# Notebook: a Designed Minibinder on a Helical Face of a DUF6922 Protein

The surface covered here is mostly helical. A greasy patch of leucines, a tryptophan and a phenylalanine is ringed by charged residues, with a histidine to one side. It belongs to the DUF6922 domain-containing protein from the Parcubacteria group, and the binder is a 94-residue minibinder made of helices. Everything below is computed: no design here was made or tested in a laboratory, so structures and binding effects alike are predictions.

Target sequence: MNTNEKGSLPEIFRPILWSYRFEDMDIKKHKQAIIIQAINYGTLEHWRWIDRTYGREEIRKVMQEISSTTLRAHVKKLAFLLFGLAGQQRT

Starting binder sequence: SREAEILRRLAKKLARELREGPLSREEIRALAEEAFKALVEVLGGEVVKKFSKENLKRYILIIIEFLSGEPVDEEEFERLIEVIYEIKERWASQ

Co-folded model of the target and the binder:
Amino acid sequence: MNTNEKGSLPEIFRPILWSYRFEDMDIKKHKQAIIIQAINYGTLEHWRWIDRTYGREEIRKVMQEISSTTLRAHVKKLAFLLFGLAGQQRT
Amino acid sequence: SREAEILRRLAKKLARELREGPLSREEIRALAEEAFKALVEVLGGEVVKKFSKENLKRYILIIIEFLSGEPVDEEEFERLIEVIYEIKERWASQ
């Protein structure tokens, strides 16, 4: 049976939120941490989930608000391109 | 951007080719060379040089499915990744 119909954080996030108490994570309150960890350490499922849950606009805002070194170097350029942070128009 | 367009075109081509049928060895290699070239152009040689096979697989899968919206055939995708990684390793050793 489904486990996230009310917006609870899916269990796939537990391994990439290792420094947090998973049961205390709130999708709205901890949005920034969830997005950062999904981009830095996540798989396709994590990227799909944050895109579906928060939308491109909110993800963009978070990425613009964090320091330039918060995202890991090897994934930063790709995240900017896929979520449309580098001056993207419709693609 | 030009870089985003390069990735979008690659993703659509890979999604189509990996879905439509078993690929010959030569077809896999041609696609792998094209994908590798695009990755270097878009992400930079120093980034791509450091990719583990796991990272290469993860990020190419994200590129394909995020920009094309279509799942890929796992067996064909694995064949492609093996060749891209081989190309990267040979290039990086120069």

On the target, L44, W47, L78, L81, L82 and F83 supply most of the greasy surface. R48, D51, R56 and K77 bring charge, and H74 sits among the helical contacts. The starting binder meets this surface mainly with helix 4, where Y59, L61, I62, I63, E65, F66 and L67 all touch the target. Helix 1 adds E3, helix 2 adds V42 and L43, and helix 3 adds V47. The starting binder is the first reference, and each step edits the reference of the moment.

## Step 1

The edits are V to Y at position 42 and L to Y at position 61. The double variant is expected to be a much weaker binder, so the reference stays. In the reference, V42 on helix 2 makes a hydrogen bond from its backbone to the target's K77, and L61 on helix 4 rests against L44. The variant has no reliably modelled pose, so its contacts cannot explain the result. Two bulky, partly polar tyrosines may simply fit poorly where smaller greasy side chains sat.

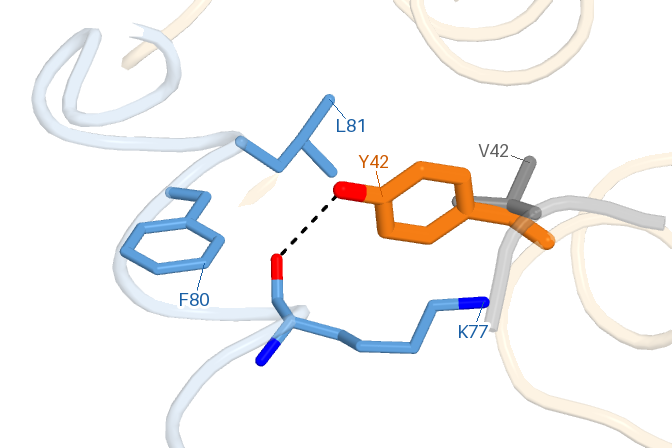
Close-up of V to Y at position 42 near the target's K77, F80 and L81, with the old side chain gray, the new one orange and the target's residues blue. Here and below, any dashes link polar atoms that lie close in one sampled model; only those that persist from model to model count as bonds in the text.

## Step 2

The edits are E to R at position 3 and F to Y at position 66. Together they are predicted to be strongly deleterious, and the reference is unchanged. E3 on helix 1 forms a salt bridge with the target's K77 and touches L81. F66 on helix 4 lies against W47, D51, R56, L82 and F83. Again the variant's pose is too uncertain to read. Charge offers a likely reason: arginine at position 3 would face a lysine of the same sign. The share owed to the tyrosine is unknown.

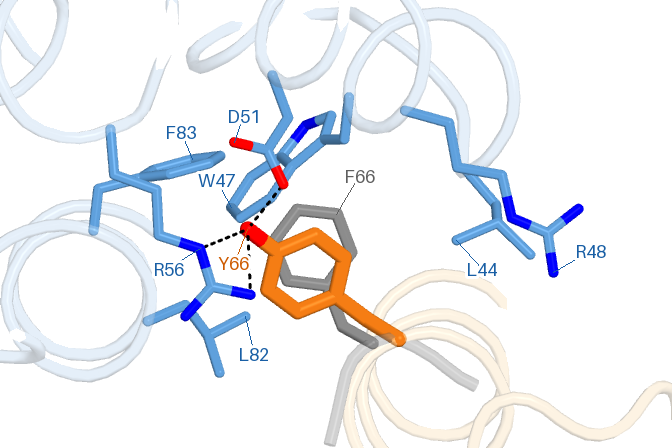
Close-up of F to Y at position 66 near the target's L44, W47, R48, D51, R56, L82 and F83.

## Step 3

The edits are Y to A at position 59 and I to L at position 62. This pair is predicted to be harmful, and it is not kept. Y59 on helix 4 had a hydrogen bond to the target's H74 and contacts with H74, V75 and L78; A59 keeps only a faint touch on L78. L62 still meets L44 and W47, as I62 did. The loss at position 59 is the clearest change, probably because alanine is too small and has no polar group to offer H74.

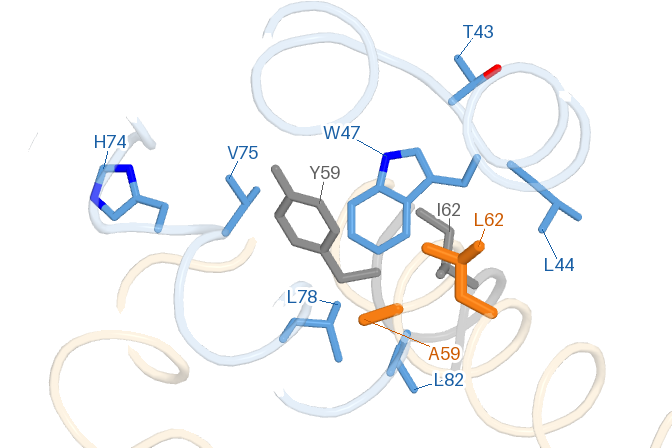
Close-up of Y to A at position 59 and I to L at position 62 near the target's T43, L44, W47, H74, V75, L78 and L82.

## Step 4

The edits are Y to L at position 59 and L to K at position 61. The result is expected to be a far weaker binder, and the reference holds. L59 still touches H74 and L78 but loses the hydrogen bond to H74. K61 no longer has a steady partner, whereas L61 had the target's L44. The nearby salt bridge between the binder's E65 and the target's R48 also disappears. A charged lysine is probably a poor match for greasy L44, though the two edits cannot be separated.

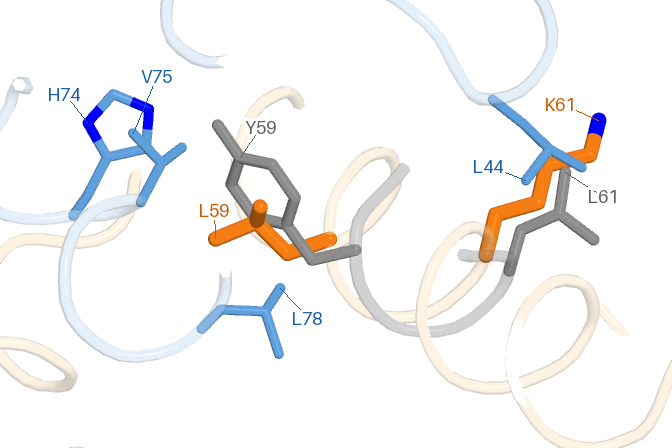
Close-up of Y to L at position 59 and L to K at position 61 near the target's L44, H74, V75 and L78.

## Step 5

The edits are A to Q at position 4 and L to F at position 43. They are predicted to be deleterious as a pair, so neither is carried forward. A4 on helix 1 hardly met the target, while Q4 now reaches L81 and L85. On helix 2, F43 keeps the contacts of L43 with K77 and L78. The contacts therefore grow rather than shrink, and they do not explain the decline. One possibility is that polar glutamine is a poor companion for two leucines.

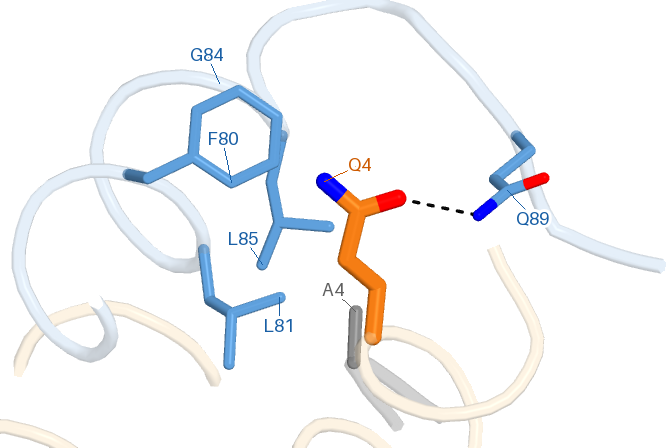
Close-up of A to Q at position 4 near the target's F80, L81, G84, L85 and Q89.

## Step 6

The edits are Y to N at position 59 and E to F at position 65. The variant is expected to be a stronger binder, by a plain margin, and both edits enter the reference. N59 is smaller than Y59, but its side chain forms a hydrogen bond to the backbone of the target's H74, and it still touches L78. F65 gives up the salt bridge with R48, yet lies against both R48 and L44. The broad greasy ring probably suits L44 better than a charged glutamate did. Which edit helps more is not resolved.

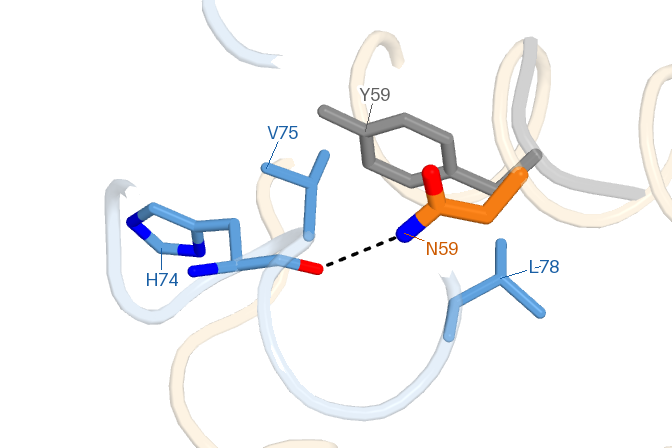
Close-up of Y to N at position 59 near the target's H74, V75 and L78.

## Step 7

The edits are L to I at position 61 and F to L at position 66. This combination is predicted to be strongly harmful, and the reference remains. I61 keeps the contact with the target's L44. F66 had spread over L44, W47, R48, D51, R56, L82 and F83; L66 holds only W47 and F83, plus a hydrogen bond from its backbone to R56. The likely cause is the loss of a large aromatic side chain that filled the greasy patch.

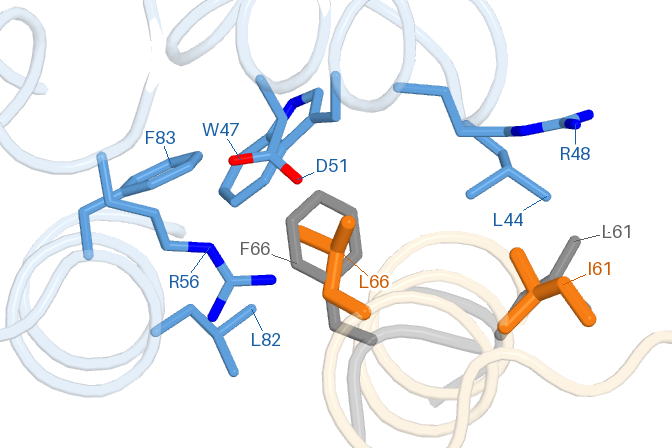
Close-up of L to I at position 61 and F to L at position 66 near the target's L44, W47, R48, D51, R56, L82 and F83.

## Step 8

The edits are A to I at position 4 and L to N at position 7. The design is expected to bind much more weakly, and the reference is retained. Both helix 1 positions made only faint contact before, A4 with the target's L85 and L7 with L78 and L81. Neither new side chain has a steady contact, and V42 loses its backbone hydrogen bond to K77. Polar asparagine probably sits badly beside leucines, but such small contact losses only partly account for so large a drop.

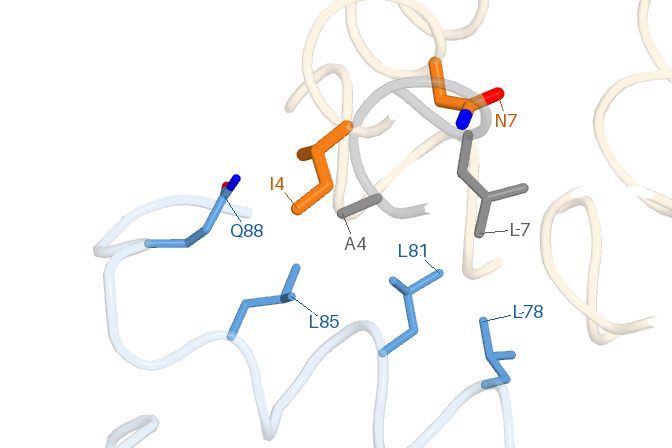
Close-up of A to I at position 4 and L to N at position 7 near the target's L78, L81, L85 and Q88.

## Step 9

The edits are F to I at position 51 and N to Q at position 55. They are predicted to be beneficial, plainly so, and both join the reference. I51, in a loop, and Q55, on helix 4, each still touch the target's H74, as F51 and N55 did. The side chain of R58 shifts its hydrogen bond from the backbone of G42 to that of Y41. These contacts are nearly equivalent, so they leave the gain largely unexplained.

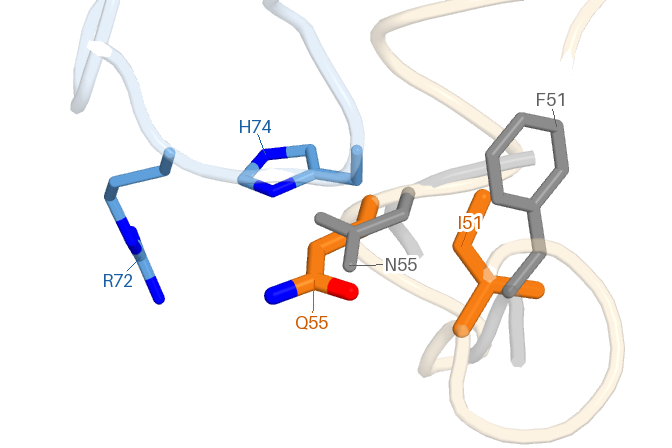
Close-up of F to I at position 51 and N to Q at position 55 near the target's R72 and H74.

## Step 10

The edits are E to D at position 3 and L to I at position 61. The pair is predicted to be neutral, and the reference is left as it was. D3 keeps the salt bridge with the target's K77 and the contact with L81. I61 rests on L44 just as L61 does. The simplest reading is that each edit preserves the chemistry that matters: negative charge opposite lysine, and a greasy side chain opposite leucine.

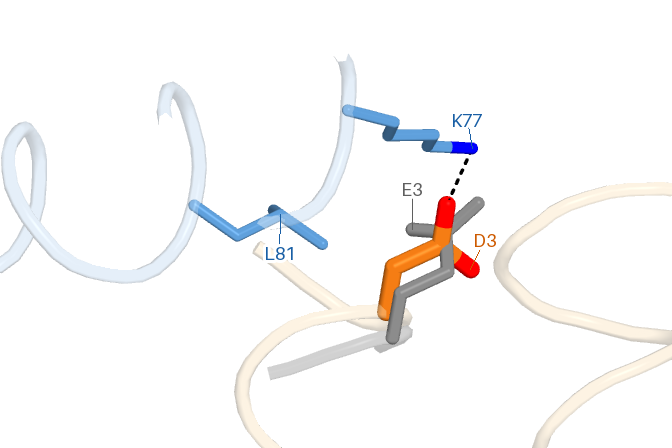
Close-up of E to D at position 3 near the target's K77 and L81.

## Step 11

The edits are F to Y at position 65 and F to M at position 66. The variant is expected to be a weaker binder, and the reference stands. Y65 keeps L44 and R48 and adds a hydrogen bond to the target's D51. M66, however, retains only R56, L82 and F83 from the wide contact of F66, with a backbone hydrogen bond to R56, and L61 loses L44. The new polar contact apparently does not repay the lost greasy and aromatic contact.

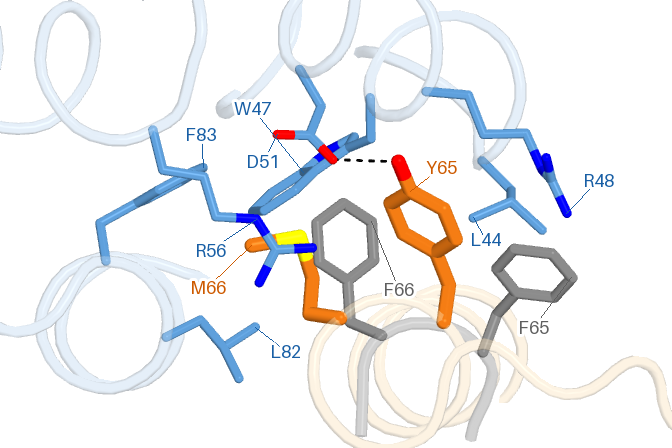
Close-up of F to Y at position 65 and F to M at position 66 near the target's L44, W47, R48, D51, R56, L82 and F83.

## Step 12

The edits are R to I at position 58 and L to M at position 61. They are predicted to be harmless, with no real change, and the reference is kept. I58 loses the side-chain hydrogen bond to the backbone of Y41 and instead rests on the target's T43. M61 still covers L44. The bond from R58 is perhaps worth little here, or its loss is offset by the new contact.

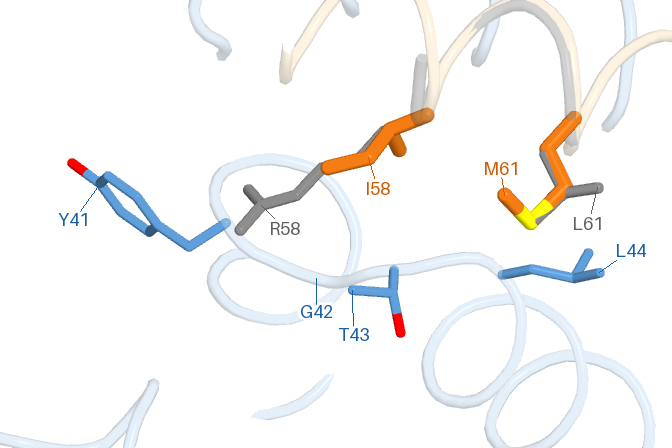
Close-up of R to I at position 58 and L to M at position 61 near the target's Y41, G42, T43 and L44.

## Step 13

The edits are F to L at position 65 and F to W at position 66. Together they are predicted to be strongly deleterious, and the reference does not change. F65 touches L44 and R48, while F66 covers the wide patch around W47, L82 and F83. No trustworthy pose is modelled for the variant, so the new contacts are unknown. Tryptophan is aromatic but larger than phenylalanine, and may be too big for this spot.

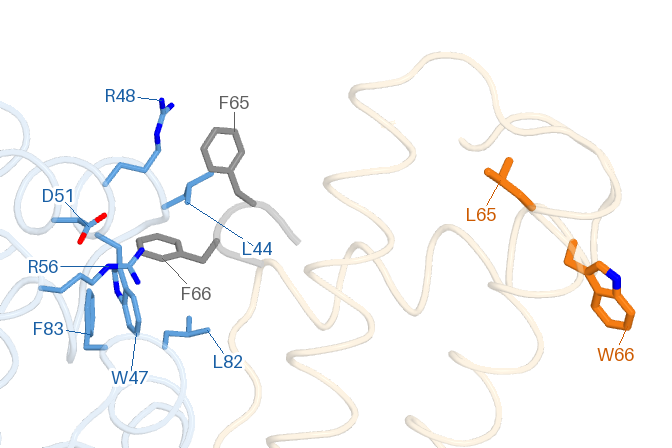
Close-up of F to L at position 65 and F to W at position 66, with the variant laid onto the earlier design's pose, near the target's L44, W47, R48, D51, R56, L82 and F83.

## Step 14

The edits are L to M at position 67 and F to V at position 77. The variant is expected to be a stronger binder, again by a plain margin, and both edits are carried forward. M67 on helix 4 keeps the contact of L67 with the target's L82. Position 77, on helix 5, has no steady target contact before or after. I62 gains contact with L78, which may help, but the contacts cannot show which edit is responsible.

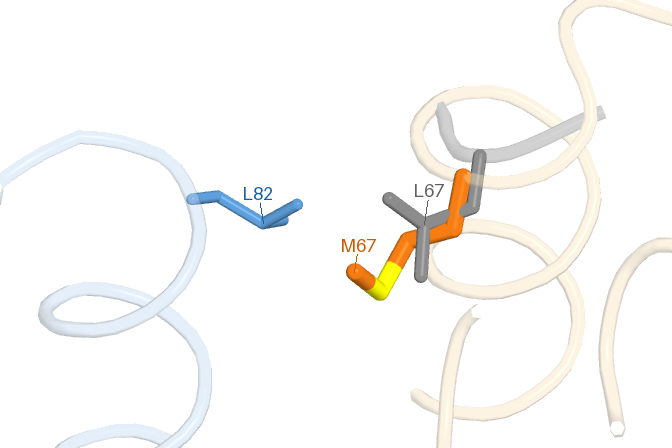
Close-up of L to M at position 67 near the target's L82.

## Step 15

The edits are L to Y at position 7 and Q to W at position 55. This pair is predicted to be very harmful, and the reference holds. Y7 makes firmer contact with L78 and L81, and W55 spreads from H74 alone to N40, Y41, R72, H74 and V75. Only N59 loses ground, giving up L78. More contact thus accompanies a much poorer prediction, and the contacts do not say why.

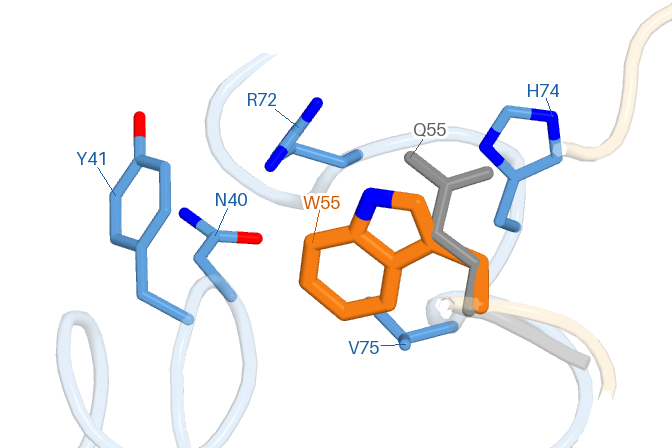
Close-up of Q to W at position 55 near the target's N40, Y41, R72, H74 and V75.

## Step 16

The edits are R to Y at position 8 and I to M at position 62. The double variant is expected to be a much weaker binder, so the reference persists. Y8 loses the contact R8 made with the target's T91. M62 keeps W47 but drops L44 and L78. R58 also loses its hydrogen bond to the backbone of Y41 and ends up near R72, which has the same charge. The shrinking greasy contact and the nearby like charges both plausibly count against it.

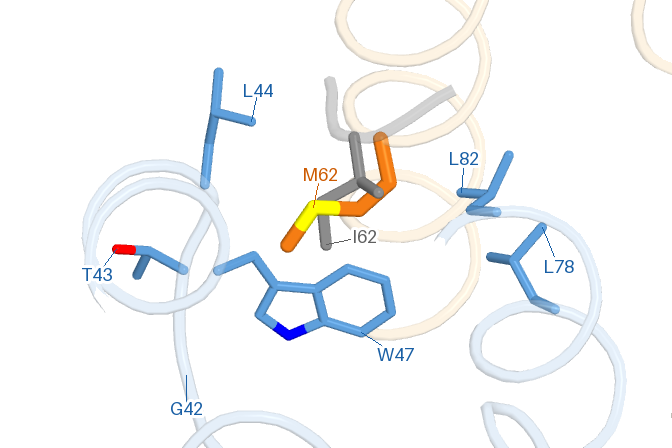
Close-up of I to M at position 62 near the target's G42, T43, L44, W47, L78 and L82.

## Step 17

The edits are V to L at position 47 and I to L at position 62. They are predicted to be strongly deleterious, and the reference is unchanged. L47 on helix 3 keeps H74 but loses A73, and L62 keeps L44 and W47 but loses L78. Elsewhere I51 leaves H74, and the side chains of R58 and N59 lose their hydrogen bonds to the backbones of Y41 and H74. Small changes in greasy shape seem enough to disturb the neighbouring contacts.

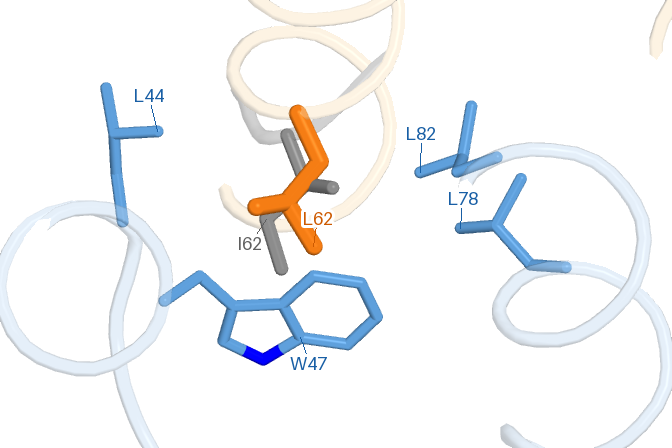
Close-up of I to L at position 62 near the target's L44, W47, L78 and L82.

## The best design

The best design is the reference set at step 14. It carries N59, F65, I51, Q55, M67 and V77, and is expected to be a far stronger binder than the starting design. Its interface is modelled with confidence.

Final binder sequence: SREAEILRRLAKKLARELREGPLSREEIRALAEEAFKALVEVLGGEVVKKISKEQLKRNILIIIFFMSGEPVDEEEVERLIEVIYEIKERWASQ

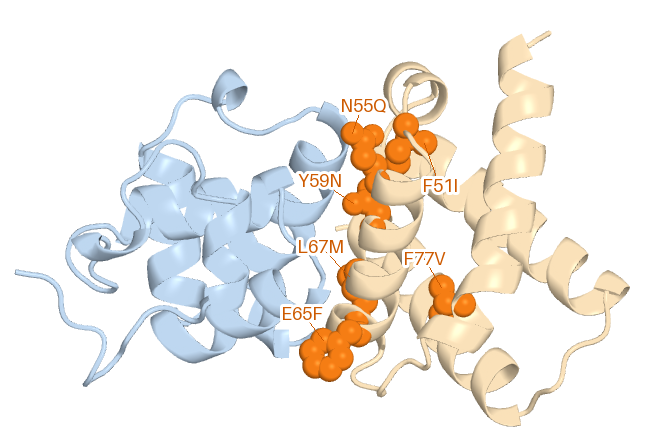
The whole final complex, with the target pale blue, the binder pale orange and the side chains that differ from the start shown as orange spheres.

## What this target wants from a binder

The predictions favor a greasy helix 4 laid across the target's L44, W47, L78, L82 and F83. Position 66 is its broadest contact, and phenylalanine is the favored residue there: tyrosine, leucine, methionine and tryptophan all appear in weaker predictions, though always beside a second edit. Position 65 also seems to suit phenylalanine, against L44 and R48. Position 61 needs a greasy side chain for L44; isoleucine and methionine each appear in a neutral pair, while lysine and tyrosine appear only in much poorer ones. Isoleucine is favored at position 62, since both leucine and methionine come with losses.

Near H74, the predictions favor asparagine at position 59, which bonds to the backbone there, over alanine or leucine, which cannot. Isoleucine at position 51 and glutamine at position 55 are favored as a pair, and tryptophan at 55 is best avoided. At position 3, a negative charge suits K77, and aspartate serves about as well as glutamate. On the rest of helix 1, the edits tried at positions 4, 7 and 8 all sit in weaker designs, so leaving A4, L7 and R8 alone is the cautious choice. The same holds for V42, L43 and V47.

Two cautions apply throughout. Every step changes two residues, so most of these preferences are shared verdicts rather than isolated ones. Added contact is also no guarantee of a better prediction, as steps 5 and 15 show.